The target is the SWIM-type domain-containing protein: MQGSNEQLKRICDKIRRDKGLGRGTTAKLSALFGDRATRALEAVRRRKVKKYVYQPSGRERWVVVGRSREYMVLPDAEYCTCEDFYFQVVNGVVPHCYHILAQKIAEALKGYDLIREDDSMYEFLSKEW

The starting minibinder is: RIEELVEEFKKLVKEMVKEAKNGKFKSKRAKIKFLKRFYQAMRRIFRRIALEPNTEEEIKKFKKVINMYREAVKKIRKLLKK

Every structure and binding outcome here is a computer prediction, not a measurement.

## Design 1

Checked in silico, Arg43 to Leu, Tyr69 to Phe and Val73 to His look like a downgrade. Leu43 still lies against the target's Tyr86 but gives up the salt bridge to Glu83, and Phe69 lacks the hydroxyl that bonded to the Tyr86 backbone. These losses may outweigh the new hydrogen bond from His73 to the target's Asn91. The starting sequence remains the template.

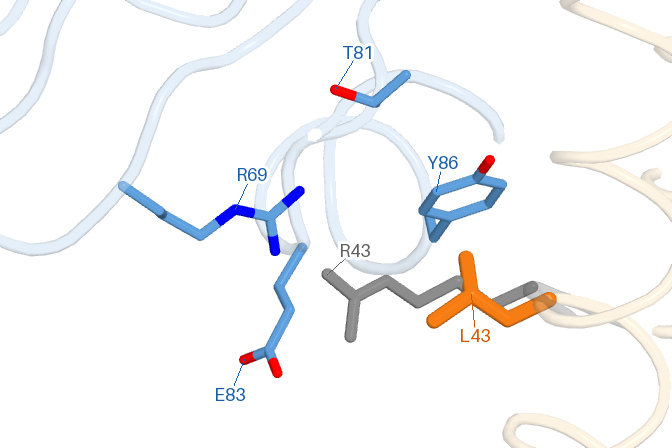
Arg43 to Leu near target Arg69, Glu83 and Tyr86, with the old side chain gray, the new one orange and target residues blue. Here and below, any dashes link polar atoms that lie close in one sampled model; the description keeps to bonds found in a majority of the models.

## Design 2

Predicted binding worsens with Arg43 to His, Phe62 to Leu and Val73 to Ala. His43 trades the salt bridge for a hydrogen bond to the target's Thr81 backbone. Leu62 reaches the target's Ala77 but not Leu74 or Tyr79, so lost hydrophobic cover probably contributes.

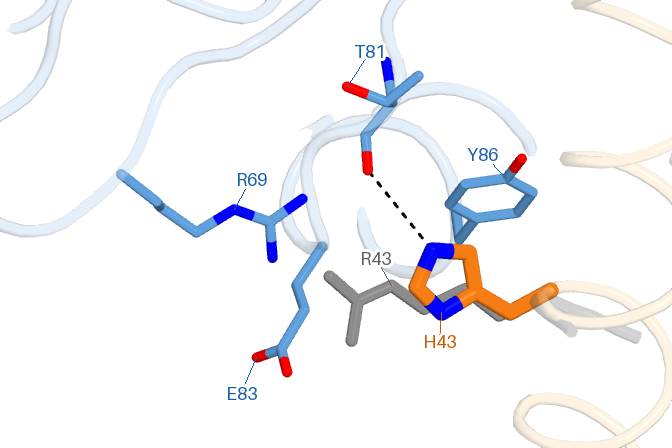
Arg43 to His beside target Thr81, Glu83 and Tyr86.

## Design 3

Tyr39 to His, Leu51 to Met and Arg70 to Gln amount to a predicted improvement. His39 keeps contact with the target's Phe87 and hydrogen-bonds to Asn91 and the Tyr86 backbone, a bond the binder's Tyr69 now gives up. The longer, flexible Met51 adds the target's Met72 to its contacts with Ser126 and Trp129, while Gln70 only grazes Val90. Either His39 or Met51 could explain the gain, and all three mutations enter the template.

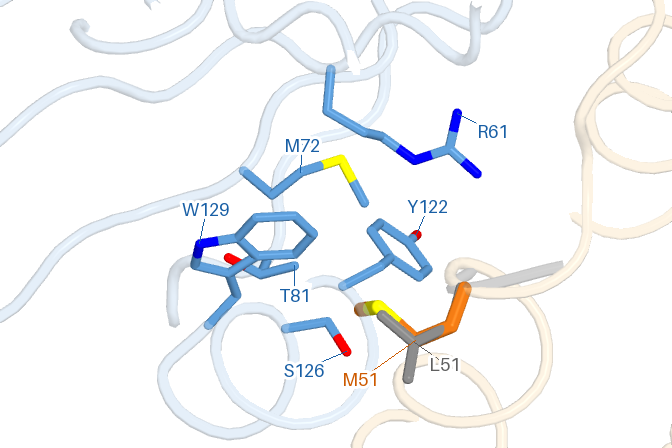
Leu51 to Met among target Met72, Tyr122, Ser126 and Trp129.

## Design 4

Modelled binding improves after Lys36 to Glu and Phe46 to Met. The contacts do not explain why: Met46 rests on the target's Tyr86 as the phenylalanine did, and Glu36 has no stable partner where lysine brushed Phe87. Both mutations are carried forward.

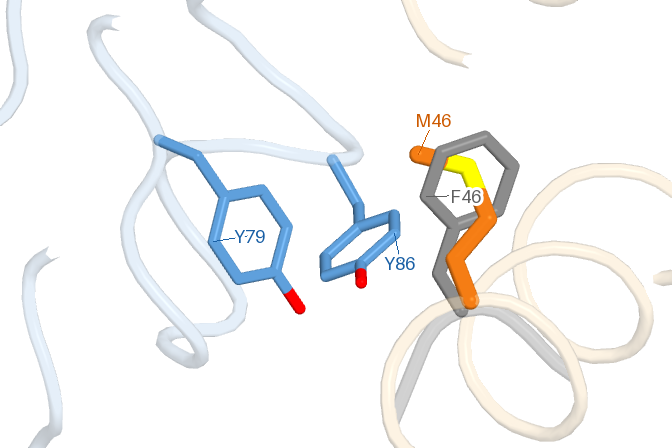
Phe46 to Met beside target Tyr79 and Tyr86.

## Design 5

Against the template, Lys63 to Leu, Tyr69 to Glu and Gln70 to Leu are predicted to make a much poorer binder. Leu63 keeps the target's Ala77 and Leu70 settles onto Val90, but Glu69 loses Tyr86, and the binder's Ile66 leaves Phe85. Putting a carboxylate in place of a ring on this hydrophobic surface is a likely cost.

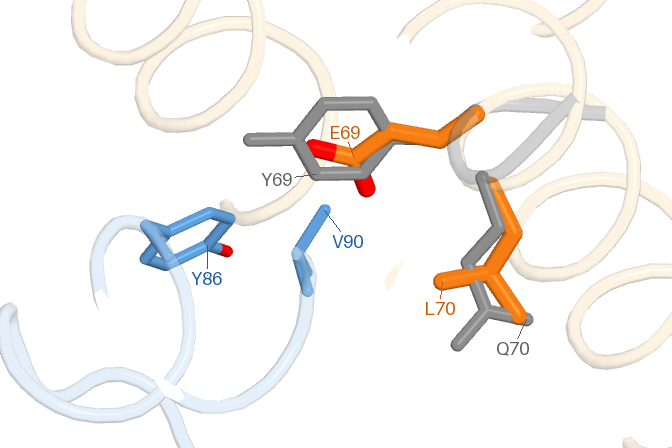
Tyr69 to Glu and Gln70 to Leu near target Tyr86 and Val90.

## Design 6

In the model, Arg43 to Trp, Pro53 to Gln and Tyr69 to Glu move binding sharply downward. Trp43 bonds to the target's Thr81 backbone but cannot pair with Glu83, and Gln53 picks up Leu74. Glu69 again loses the target's Tyr86 and Ile66 again leaves Phe85, which strengthens the suspicion against this glutamate.

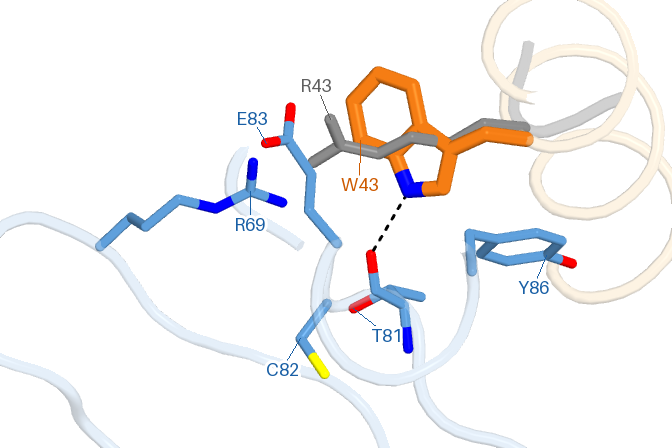
Arg43 to Trp beside target Thr81, Glu83 and Tyr86.

## Design 7

Pro53 to Glu, Phe62 to Met and Gln70 to Tyr look like a downgrade in silico. Glu53 gains a salt bridge to the target's Arg61 and Tyr70 lies on Val90. However, Met62 lets go of the target's Leu74, Ile66 loses Phe85, and Met51 loses its backbone bond to Arg61. The new charge pair apparently cannot make up for this loosening.

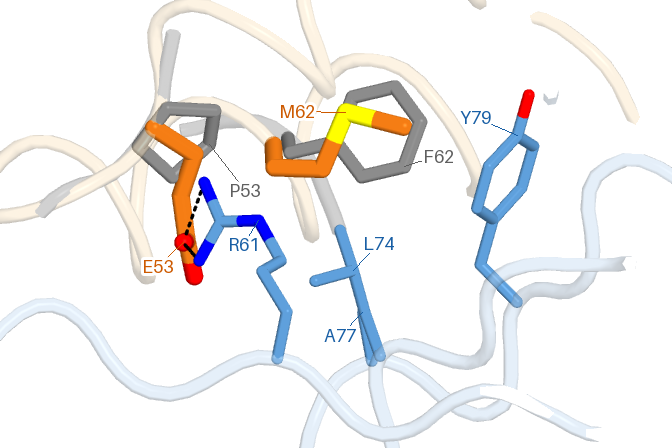
Pro53 to Glu and Phe62 to Met near target Arg61, Leu74 and Tyr79.

## Design 8

With Glu36 to Leu, Ile66 to Leu and Gln70 to Asn, computed binding worsens. Leu36 gains the target's Phe87, Leu66 keeps Ala77, Tyr79 and Phe85, and Asn70 skims Val90 as glutamine did. The binder's Ile59 loses the target's Asp76, but the contacts offer no clear cause.

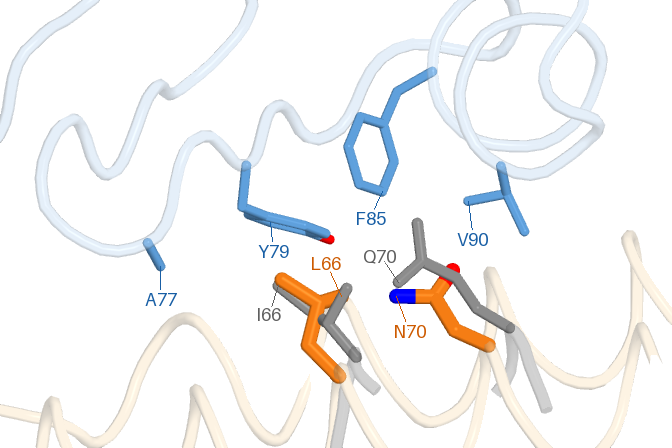
Ile66 to Leu and Gln70 to Asn facing target Tyr79, Phe85 and Val90.

## Design 9

The prediction for Ile66 to Leu, Gln70 to Tyr and Arg77 to Gln is an improvement. Leu66 keeps the same partners, and the broad Tyr70 ring now covers the target's Phe85 and Val90. Gln77 bonds to the backbone of the target's Asn91, a residue the arginine also reached, and His39 adds packing against Tyr86 and Val90.

Fuller cover of this hydrophobic patch is a plausible reason. Still, Leu66 and Tyr70 have each appeared in a poorer design, so no single mutation earns the credit. All three join the template.

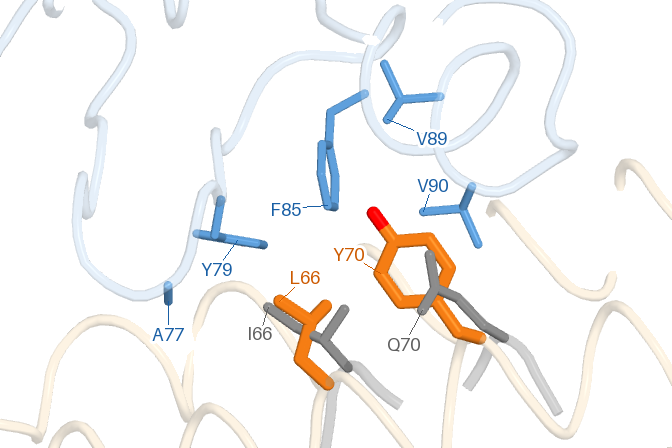
Ile66 to Leu and Gln70 to Tyr facing target Tyr79, Phe85 and Val90.

## Design 10

Modelled binding remains comparable after Lys33 to Glu, Met51 to Leu and Pro53 to Ile. Position 33 has no steady partner either way. Leu51 holds the target's Met72 and Trp129 while dropping Ser126 and the bond to Arg61. Ile53 keeps its own Arg61 bond, which uses the backbone and so needs no particular side chain. The template is unchanged.

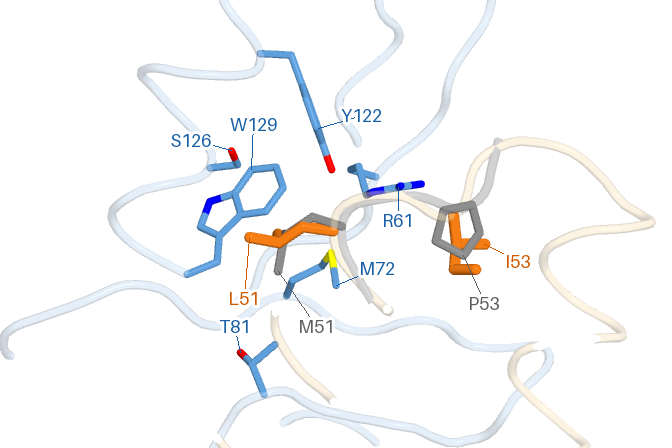
Met51 to Leu and Pro53 to Ile near target Arg61, Met72 and Trp129.

## Design 11

Arg43 to Lys and Arg47 to Lys are predicted to leave binding essentially unchanged. Lys43 loses the bond to the target's Thr81 backbone but keeps the Glu83 salt bridge, and Lys47 preserves contact with Thr81 and the Trp129 backbone. A long, positive side chain seems sufficient at both positions. Neither mutation is kept.

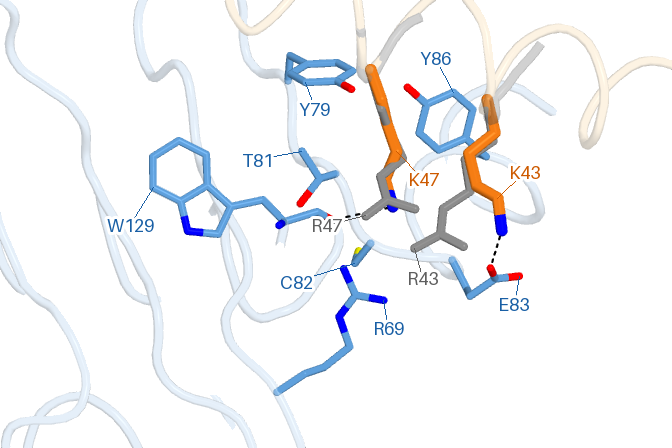
Arg43 to Lys and Arg47 to Lys near target Thr81, Glu83 and Trp129.

## Design 12

Gln40 to Glu and Arg43 to Lys move computed binding neither up nor down. Glu40 leaves the target's Phe87 and sits near the like-charged Glu83. Lys43 keeps its bridge to Glu83 and Arg47 forms another, perhaps offsetting the repulsion. The template stands.

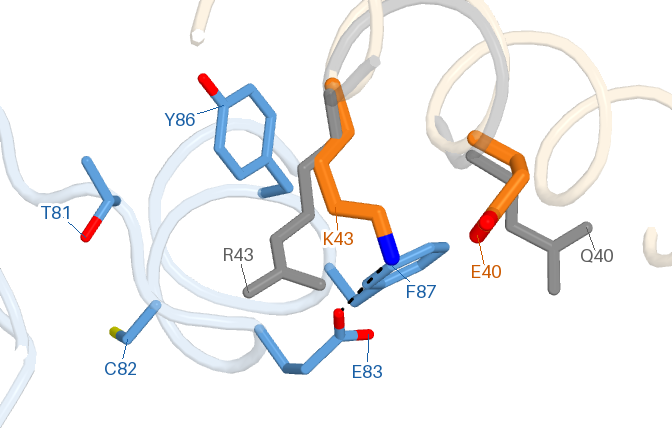
Gln40 to Glu and Arg43 to Lys near target Glu83 and Phe87.

## Design 13

Checked in silico, Ile32 to Glu and Arg43 to Lys look like a wash. Neither residue at position 32 engages the target consistently, and Lys43 once more keeps the target's Glu83 and Tyr86. Neither mutation is adopted.

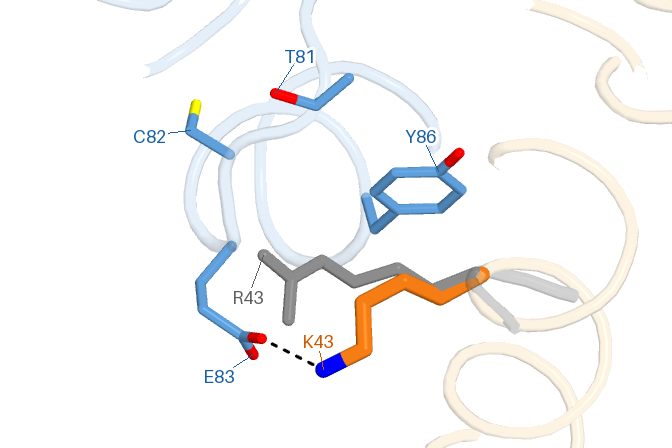
Arg43 to Lys beside target Glu83 and Tyr86.

## Design 14

Predicted binding worsens with Leu35 to Glu, Tyr69 to Gln and Val73 to Leu. Position 35 stays marginal, and Leu73 extends from the target's Val90 to Asn91. Gln69 only brushes the target's Tyr86 and Val90, and Tyr70 loses Phe85, suggesting that even an uncharged polar chain replaces the ring poorly.

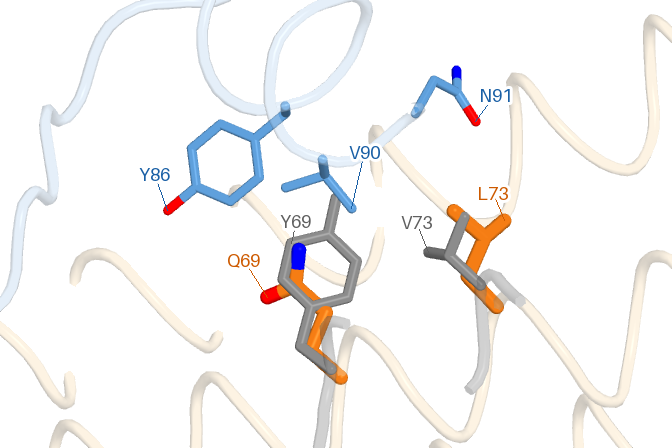
Tyr69 to Gln and Val73 to Leu near target Tyr86, Val90 and Asn91.

## Design 15

Arg47 to Lys, Glu52 to Gln and Tyr69 to Lys add up to a large predicted setback. Lys47 keeps its contacts, while Gln52 loses a backbone bond to the target's Arg59. Lys69 abandons the target's Tyr86 and Val90 for a salt bridge with Glu83, the binder shifts position, and His39 comes off Tyr86. Since Lys47 was tolerated earlier, position 69 is the likeliest cause.

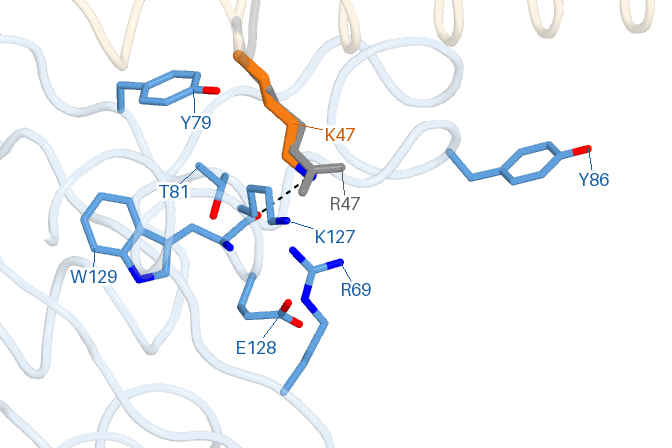
Arg47 to Lys near target Arg69, Thr81 and Trp129.

## Design 16

Modelled binding deteriorates after Glu36 to Lys, Arg43 to Gly and Tyr70 to Phe. Lys36 still touches the target's Phe87, and Phe70 adds Val89 to Phe85 and Val90. Gly43 is the main suspect, since it loses the target's Glu83, Thr81 and most of Tyr86, and glycine tends to destabilize helices.

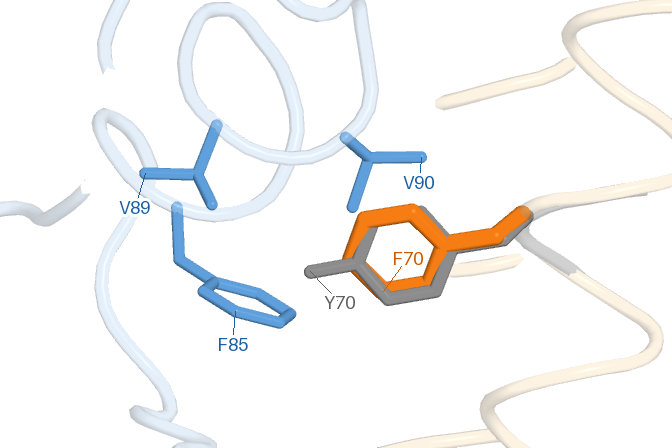
Tyr70 to Phe against target Phe85, Val89 and Val90.

## Design 17

Against the template, Leu35 to Gln and Leu66 to Trp are predicted to give a far poorer binder. Gln35 gives up only a faint contact with the target's Asn91. Trp66 bonds to the backbone of the target's Ala77 and Glu78 and reaches Val90, but no longer rests on Tyr79, while His39 loses packing on Tyr86 and Val90. The indole is probably too bulky here.

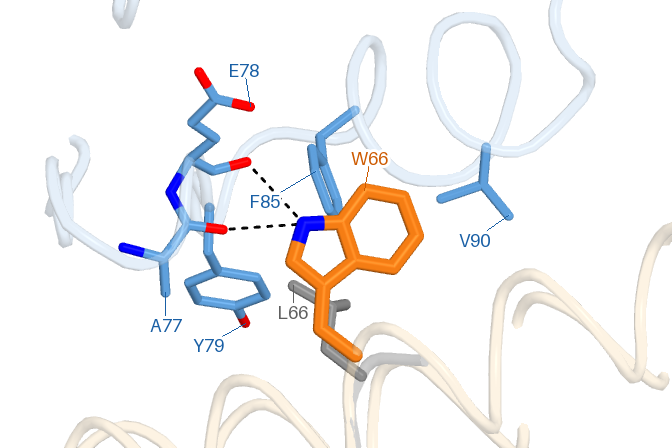
Leu66 to Trp among target Ala77, Glu78, Tyr79, Phe85 and Val90.

## The final design

The best overall is design 9, predicted to bind far better than the start through a confidently modelled interface. It carries Lys36 to Glu, Tyr39 to His, Phe46 to Met, Leu51 to Met, Ile66 to Leu, Arg70 to Tyr and Arg77 to Gln.

Its sequence is: RIEELVEEFKKLVKEMVKEAKNGKFKSKRAKIKFLERFHQAMRRIMRRIAMEPNTEEEIKKFKKVLNMYYEAVKKIQKLLKK

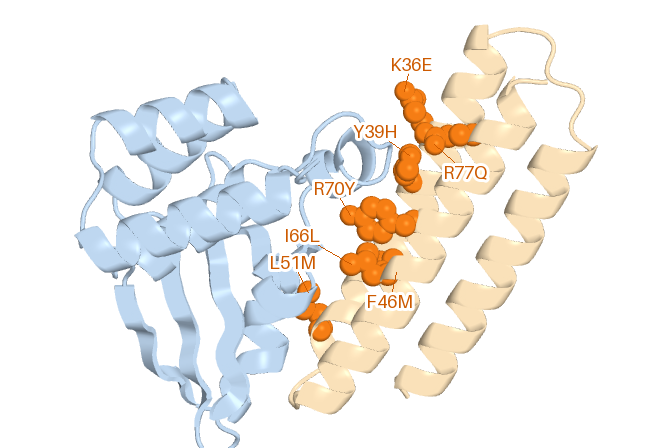
The final complex, with the target pale blue, the binder pale orange and side chains that differ from the start as orange spheres.

## What this target wants

The predictions favor a binder whose second and third helices cover the target's Tyr79, Phe85, Tyr86 and Val90, though mutations came in groups and each preference is an inference. On the third helix, they favor Phe62, a medium aliphatic residue at 66, Tyr69 and probably a ring at 70.

On the second helix, the favored arrangement has His39 bonding to the target's Asn91 and Tyr86 backbone, Met46 on Tyr86, and methionine or leucine at 51 against Met72 and Trp129. Arginine or lysine suits binder positions 43 and 47, with 43 pairing with the target's Glu83 despite its nearby Arg69. Binder positions 32 and 33 tolerate glutamate.

The predictions argue against removing the positive charge at 43, replacing the ring at 62, putting tryptophan at 66 and, most of all, placing a charge at 69. New salt bridges and hydrogen bonds do not appear to repay lost hydrophobic packing.